Mutating an antibody Fv against a Paracoccus DUF2285 protein

The target is a DUF2285 domain-containing protein from Paracoccus, and the sequence used here may be just one domain of it. The site spans helical surfaces and loops, including stretches near both ends of the chain.

Target sequence: MQRLPLIENREPAMAREFQDQPPAGDEPTSYDKEQLTLYLRLLDADRDGAGWQEAFEIIFGIDPSEHPERAEKVFTSHLDRAKWLASSGYLELLIAGRG

The binder is an antibody Fv with a heavy chain (HC) and a light chain (LC), starting from: VH: QVQLPESGPRLVKPSETLSLTCSVSGESIDYHLVIWTWIRQHPGKGLEWIGNIFFSGRTHYSPSLKTRLTISIDTSKNQFYLRLNSATAADTAVYYCARETLDYSDNIVPPTGMPVWGQGTTVTVSS VL: DIVMTQSPLSLPVTPGEPASISCRSSQSLLDDNGITLLDWYLQKPGQSPQLLIYLASNRASGVPDRFSGSGSGTYFTLKISRVEAEDVGVYYCMQSLQYPDTFGQGTKVEIK

Folding the sequences together gives this model.
């Protein structure tokens, strides 16, 4: 789902499809809504005690060894955002399919 | 593996508070893809959804019970609770707790039913 | 509230024969994402309900393949291709499209 035709260099294309860190804020953003499933997978990986490198590759679809400092920052910032969404009660609002 | 035993008084006097506990074993109640639910069944009748709670404390209540109903959660004890004030004989029922699951596919997270239920506890409201 | 209506309310069956239960909702159970929020439960005598089918057509874990669900919109069917003695009990459909969640009245399946 991430392979937009941005297209010549994997690093710039992946940065555009997901940001190095989620937009900050005290409320859910449109980015958060788009990345809902990514956040849920990060929370599951964290709950299961998975190593961040393995989880990053599975969830983001990119080999973290190519740019490990950047990959770790992407992973950590998105996991932190997901944890905040979960603890704040906003995650269940994003999940709710009931109307 | 996951078990949801219900507990609480079997006899409640009219006008008193009906209080039940669901003790979750086999997993942590603090899970973002699960909703903890109370269902009841009146004698000889069908199933009635009462309400639910997320681990964050967010609740939804049946409108018919909302003014008397409190559902709460204690993640440190791995339990969630039902409190129904001003009980009447109409509240006589078997009470079940249940584990509602959410799953995800693409950017969609639908509820996928309640695969785990407690064994049920009978509460009688009588003088 | 969404009203769920089951038919029949009582269904005597002969083991080995097929059985079919219908459920009708007072409004469409299709959500904005194309998901149909209809589940089926079986409550065997003296037991808690057990999930059979979720999202109209998906069998829950451990449910035999003789059970199948179908339907869309406002009309849904649970089928048992060959009834077994262990299939007796009360079957309920339930919608989870909007709060409060609501069940059908139940269909009691029993051996003739």
């Amino acid at each position: 789902m991430q392979r937009l035709p941005l297209i010549e260099n994997r690093e710039p294309a992946m940065a555009r499809e997901f940001q190095d860190q989620p937009p900050a804020g005290d409320e859910p953003t449109s980015y958060d809504k788009e990345q809902l499933t990514l956040y849920l997978r990060l929370l599951d990986a964290d709950r299961d005690g998975a190593g961040w490198q393995e989880a990053f590759e599975i969830i983001f679809g990119i080999d973290p060894s190519e740019h490990p400092e950047r990959a770790e920052k992407v992973f950590t910032s998105h996991l932190d955002r997901a944890k905040w969404l979960a603890s704040s009660g906003y995650l269940e609002l994003l999940i709710a399919g009931r109307g | 593996q996951v078990q949801l035993p219900e507990s609480g008084p079997r006899l409640v006097k009219p006008s008193e508070t009906l209080s039940l506990t669901c003790s979750v074993s086999g997993e942590s109640i603090d899970y973002h893809l699960v909703i903890w639910t109370w269902i009841r069944q009146h004698p000889g009748k069908g199933l009635e959804w009462i309400g639910n709670i997320f681990f964050s404390g967010r609740t939804h209540y049946s409108p018919s019970l909302k003014t008397r109903l409190t559902i709460s959660i204690d993640t440190s004890k791995n339990q969630f609770y039902l409190r129904l004030n001003s009980a009447t004989a109409a509240d006589t029922a078997v009470y079940y707790c249940a584990r509602e699951t959410l799953d995800y596919s693409d950017n969609i997270v639908p509820p996928t039913g309640m695969p785990v239920w407690g064994q049920g506890t009978t509460v009688t409201v009588s003088s | 509230d969404i009203v769920m209506t089951q038919s029949p309310l009582s269904l005597p069956v002969t083991p080995g024969e097929p059985a079919s239960i219908s459920c009708r909702s007072s409004q469409s159970l299709l959500d904005d994402n194309g998901i149909t929020l209809l589940d089926w439960y079986l409550q065997k005598p003296g037991q808690s309900p057990q999930l059979l089918i979720y999202l109209a057509s998906n069998r829950a874990s451990g449910v035999p393949d003789r059970f199948s669900g179908s339907g869309s919109g406002t009309y849904f069917t649970l089928k048992i291709s060959r009834v077994e003695a262990e299939d007796v009990g009360v079957y309920y459909c339930m919608q989870s499209l909007q709060y409060p969640d609501t069940f059908g009245q139940g269909t009691k399946v029993e051996i003739k």

Numbering runs sequentially along each chain, with no antibody scheme applied. Residues marked HC or LC are the binder's, and unmarked ones are the target's. All structures and binding changes here come from a computational model, and none is measured.

The first variant pairs HC V109I with LC L37F, and its predicted outcome against the starting design, the current lead, is a loss. In the lead, HC Val109 of CDR-H3 rests against Leu36, Leu40 and Ile95, while LC Leu37 only grazes Gly97. Both replacements add bulk, but the variant has no reliable pose to show what goes wrong.

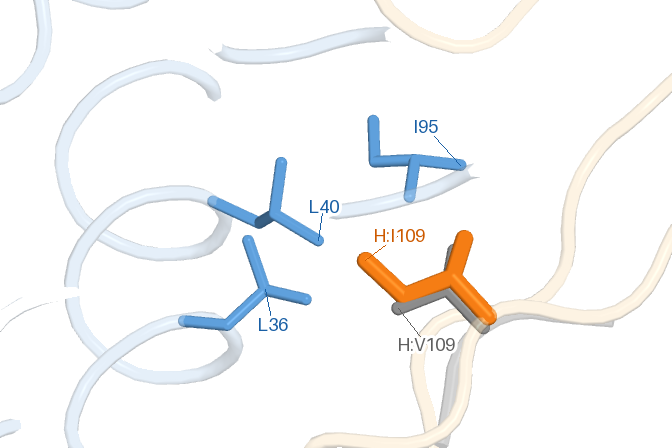
HC V109I, with the variant laid onto the earlier pose near target Leu36, Leu40 and Ile95, showing the old side chain in gray, the new one in orange and target residues in blue. Only one of the repeated predictions is pictured each time, with dashes for its possible hydrogen bonds; the text counts only contacts that most of the models share.

The model estimates that HC V109I alone diminishes binding. Again the pose is uncertain. Isoleucine adds just one carbon to valine, so the fit against the hydrophobic patch may be tight in this loop. The starting design remains the lead.

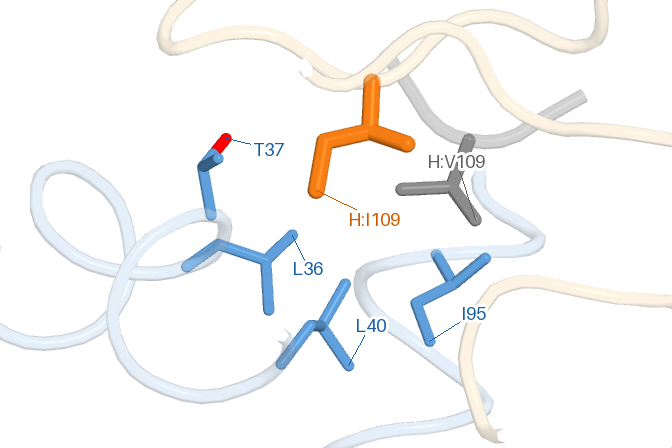
HC V109I with target Leu36, Thr37, Leu40 and Ile95.

With HC F54I and LC Y99R, the binder is expected to grip the target far more loosely than the current lead does. HC Phe54 lies against Glu92 in the lead, and LC Tyr99 both packs against Arg98 and hydrogen bonds to it. The variant removes both rings and could put a positive charge beside Arg98. Repulsion is plausible, but there is no dependable pose and the two mutations cannot be separated.

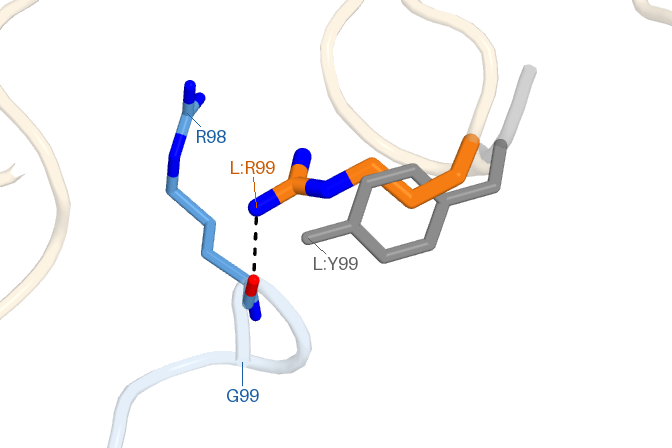
LC Y99R with target Arg98 and Gly99.

The computed consequence of HC H32Y with LC D101S is preserved binding. Tyrosine keeps much of histidine's role, contacting Leu40, Leu43 and Leu91 and hydrogen bonding to Asp44, and it adds bonds to the target backbone. LC Ser101 gives up the aspartate's salt bridge with Arg98, and backbone bonds to Arg47 and Thr37 disappear elsewhere. Gains and losses may cancel, and neither mutation is kept.

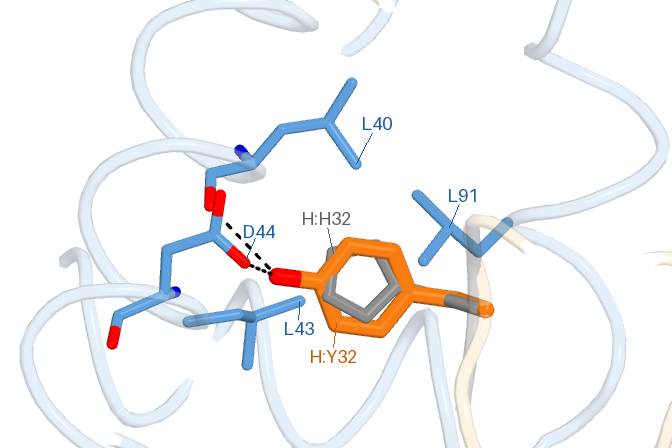
HC H32Y with target Leu40, Leu43, Asp44 and Leu91, the old binder laid onto the new pose.

For HC L33A with HC Y104H, the predicted outcome is a loss. In the lead, HC Leu33 touches Leu40, while HC Tyr104 lies across Thr37, Leu40 and Arg41 and hydrogen bonds to Asp44. A shorter histidine might struggle to do both jobs, but the model cannot place this variant with confidence, and either mutation could be responsible.

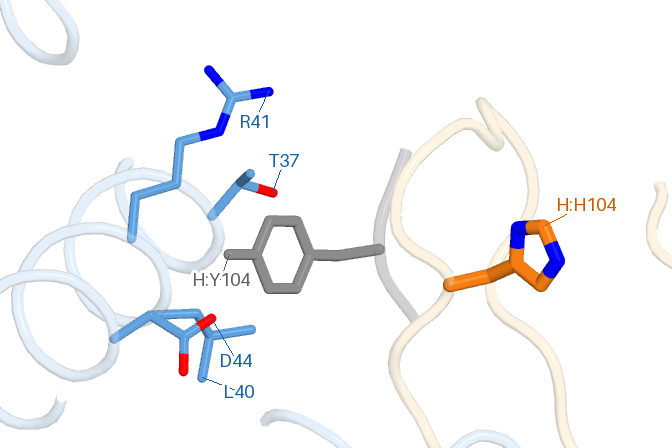
HC Y104H, with the variant laid onto the earlier pose near target Thr37, Leu40, Arg41 and Asp44.

The model estimates that HC P110T boosts binding, and this variant becomes the current lead. The contacts explain little: proline has no stable target contact, threonine only brushes Ala96, and HC Asp106 loses its backbone bond to Thr37. Removing proline's ring frees the backbone, which may let CDR-H3 settle differently. In the new lead, neighboring HC Val109 makes a backbone hydrogen bond with Ala96 and no longer packs against Leu40.

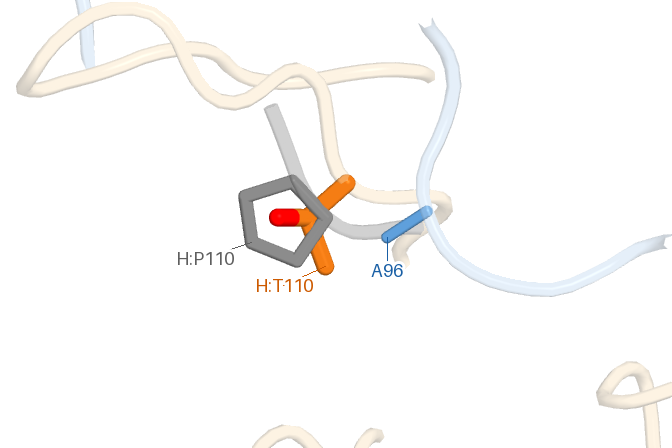
HC P110T with target Ala96.

Once HC V109I is made on this background, the binder is predicted to grip more tightly than the current lead. Isoleucine keeps valine's contacts with Leu36 and Ile95 and its backbone bond with Ala96, and it also reaches Leu40. The same mutation is unfavorable beside HC Pro110, so the threonine probably lets the loop accommodate the extra carbon. The lead now carries both mutations.

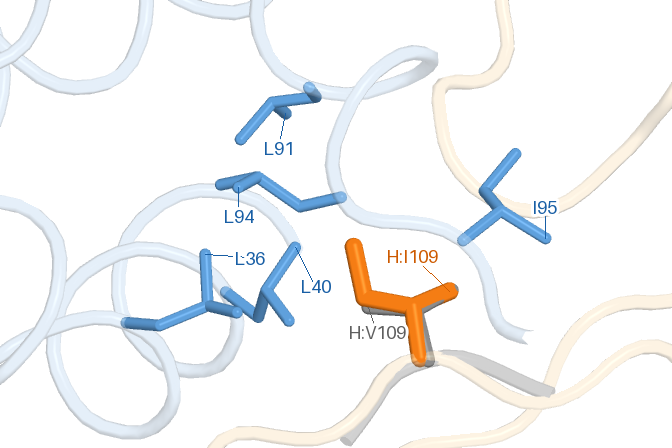
HC V109I with target Leu36, Leu40, Leu91, Leu94 and Ile95.

LC L97Y leaves computed binding about the same and is not adopted. Leucine and tyrosine both meet Arg98 through a backbone-to-backbone hydrogen bond, which needs no particular side chain. Elsewhere, LC Asp31 loses its bond to the Gly97 backbone.

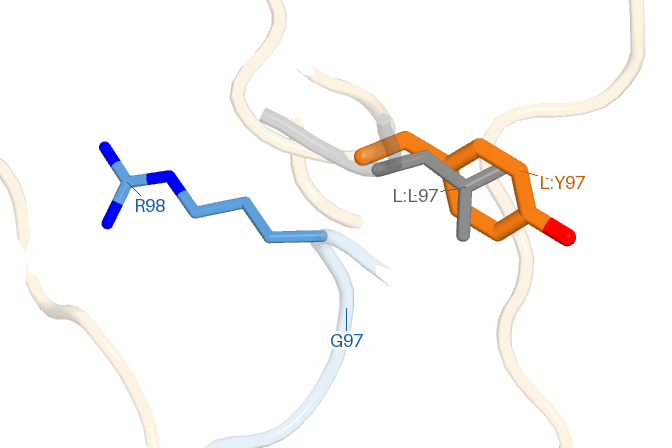
LC L97Y with target Gly97 and Arg98.

Against the current lead, the predicted outcome for HC R58K is a wash. Lysine still lies against Glu92 but lacks arginine's salt bridge, and HC Phe55 slips off Ser87. A long, positive side chain near the glutamate may be enough here. The lead keeps arginine.

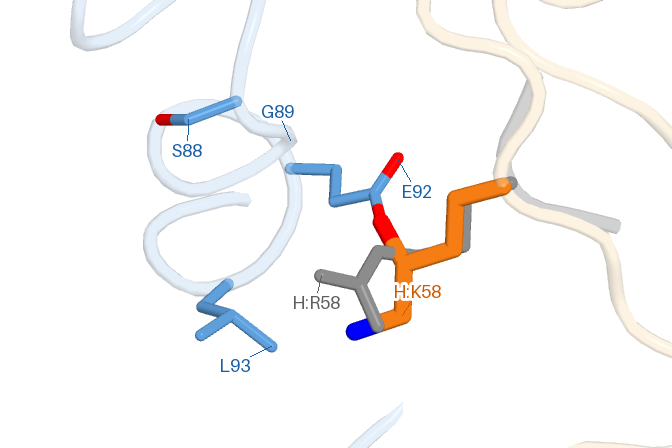
HC R58K with target Ser88, Gly89, Glu92 and Leu93.

The model estimates that HC F54R diminishes binding. Phenylalanine covers both Glu92 and Ile95, whereas arginine forms a salt bridge with Glu92 and loses Ile95. HC Arg58 loses its own bridge to that glutamate, and hydrogen bonds to Arg47 and Leu36 also go. Although HC Ile109 picks up Leu94, the variant seems to sacrifice hydrophobic packing merely to exchange one ion pair for another.

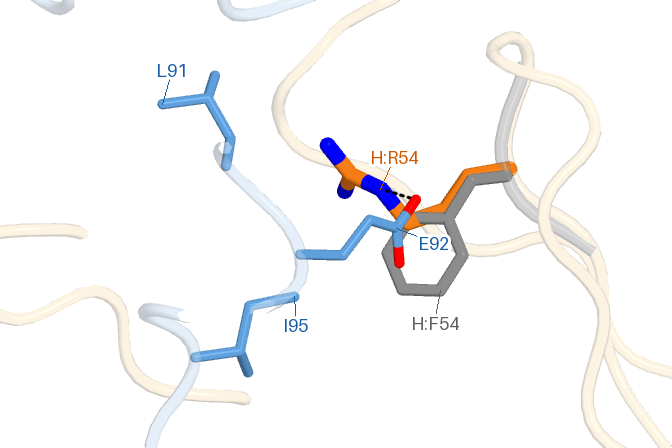
HC F54R with target Leu91, Glu92 and Ile95.

With HC E100D and HC N107S, the binder is expected to hold the target far more loosely. The shorter acid still bridges to Arg98. HC Asn107, however, hydrogen bonds in the lead to the backbone of Glu34, Leu36 and Thr37, and serine hardly reaches Thr37. An amide can both donate and accept hydrogen bonds at a distance serine cannot span. Losing that network is the likelier cause, though neither mutation is tested alone.

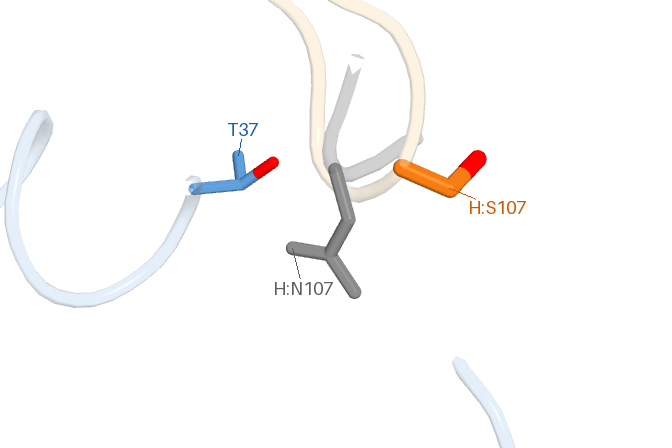
HC N107S with target Thr37, the old binder laid onto the new pose.

The computed consequence of HC F55L with LC D101H is weakened binding. Leucine fails to hold the ring's contacts with Ala86 and Ser87, and histidine gives up the salt bridge with Arg98. HC Pro111 gains contact with Arg98, but CDR-H1 loses hydrogen bonds to Asp44 and Arg47. The damage is spread too widely to assign to one mutation.

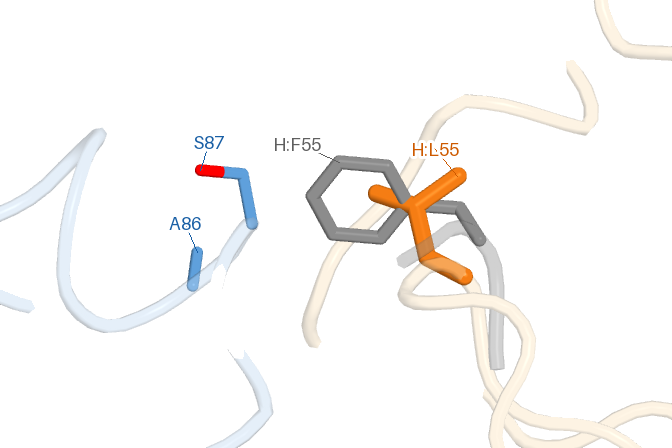
HC F55L with target Ala86 and Ser87.

For LC I35Y with LC L97R, the predicted outcome is a wash, and the lead stands. At LC position 35, either side chain only skims Ala96. LC Arg97 keeps leucine's backbone bond with Arg98, again suggesting that this position works mainly through its main chain.

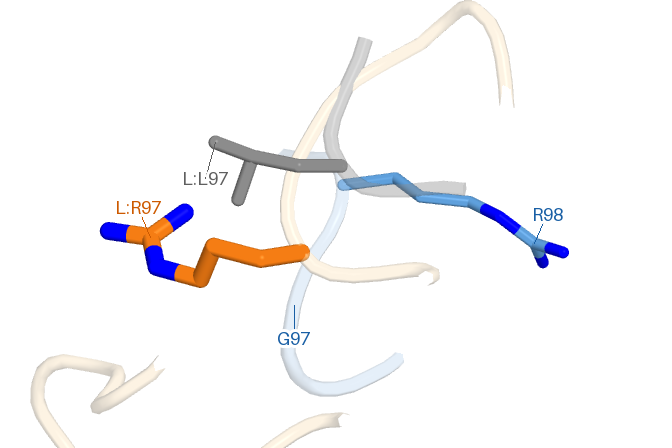
LC L97R with target Gly97 and Arg98.

The model estimates that HC L33G with LC L97Y boosts binding, and both enter the current lead. Glycine gives up leucine's marginal contact with Leu40 and Asp44, while neighboring HC His32 now packs against Leu40 and bonds to its backbone. HC Tyr104 trades packing on Thr37 and Arg41 for a backbone bond to Thr37, and LC Tyr97 extends its backbone pairing to Gly99. Since LC L97Y alone is neutral in the model, glycine probably contributes, perhaps by letting CDR-H1 sit closer, but the gain may need both.

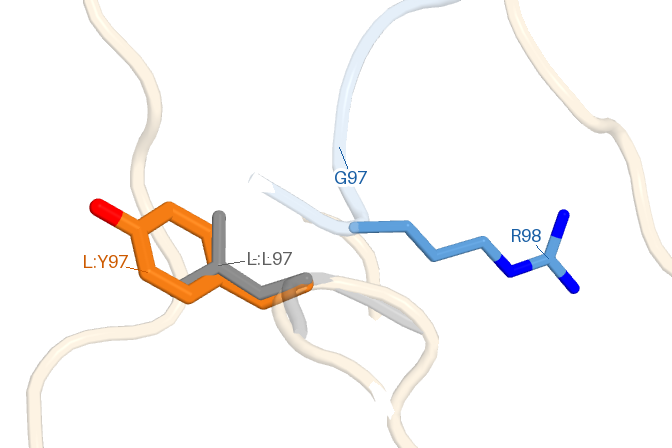
LC L97Y with target Gly97 and Arg98, the old binder laid onto the new pose.

Once HC I35V and HC R58Y are made, the predicted grip is far looser than the current lead's. Valine loses isoleucine's light touch on Ile95 and Arg98. Tyrosine spreads over Glu92, Leu93 and Ala96 without a salt bridge, and the pose shifts, rearranging contacts at Asp44, Arg47 and Ala86. Lysine is tolerated at HC position 58 without that bridge, so lost charge, ring bulk or the valine are likelier explanations.

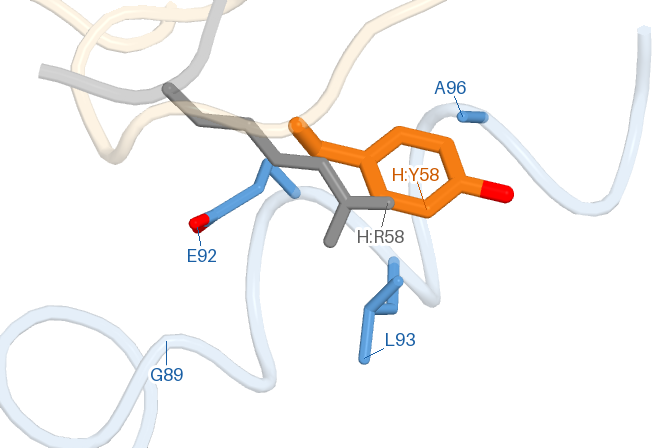
HC R58Y with target Gly89, Glu92, Leu93 and Ala96.

HC L102V with the reversion LC Y97L weakens computed binding, so the lead is unchanged. Valine appears too short to keep leucine's contact with Ile95. LC Leu97 holds the backbone bond with Arg98 but not Gly99, and HC Thr112 leaves Ile7. Either mutation could account for the drop.

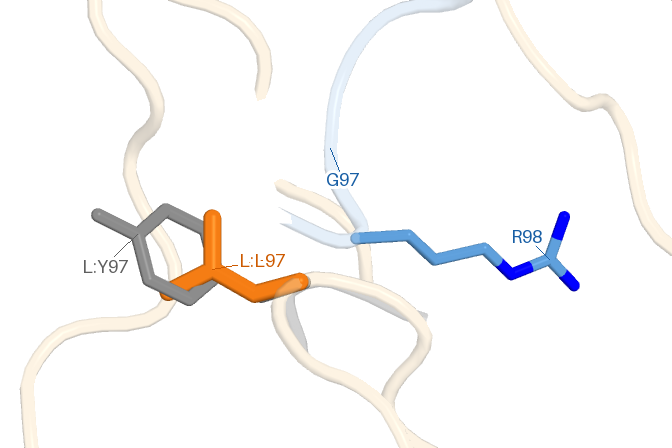
LC Y97L with target Gly97 and Arg98.

The best design overall carries HC L33G, HC V109I, HC P110T and LC L97Y. It has a confidently modelled interface and is predicted to bind far better than the starting design.

Final sequence: VH: QVQLPESGPRLVKPSETLSLTCSVSGESIDYHGVIWTWIRQHPGKGLEWIGNIFFSGRTHYSPSLKTRLTISIDTSKNQFYLRLNSATAADTAVYYCARETLDYSDNIITPTGMPVWGQGTTVTVSS VL: DIVMTQSPLSLPVTPGEPASISCRSSQSLLDDNGITLLDWYLQKPGQSPQLLIYLASNRASGVPDRFSGSGSGTYFTLKISRVEAEDVGVYYCMQSYQYPDTFGQGTKVEIK

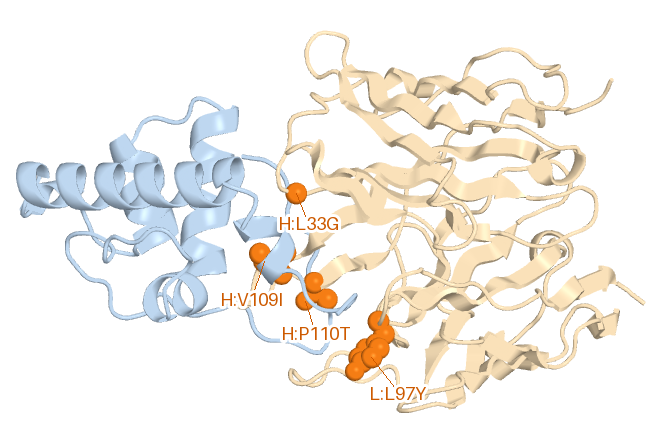
The whole final complex, with the target in pale blue, the binder in pale orange and side chains that differ from the start as orange spheres.

The predictions favor a binder that covers the target's hydrophobic patch of Leu36, Leu40, Leu91 and Ile95. Isoleucine at HC 109 does this when threonine replaces proline at HC 110, with HC Leu102 and HC Phe54 also covering Ile95. Around the patch, the favored design uses an amide at HC 107 for the backbone from Glu34 to Thr37, and hydrogen-bonding rings at HC 32 and HC 104 for Asp44. It has a small residue at HC 33, an aromatic at HC 55 against Ala86, and a long cation at HC 58 beside Glu92. Arg98 is met by acids at HC 100 and LC 101 and by LC Tyr99, while LC 97 pairs through its backbone and tolerates varied side chains.

The predictions argue against isoleucine at HC 109 beside proline, and against arginine at HC 54. On the weaker evidence of paired mutations, they also disfavor shortening HC Asn107, HC Leu102 or HC Tyr104, removing the ring at HC 55, placing tyrosine at HC 58, or putting a positive charge at LC 99 next to Arg98.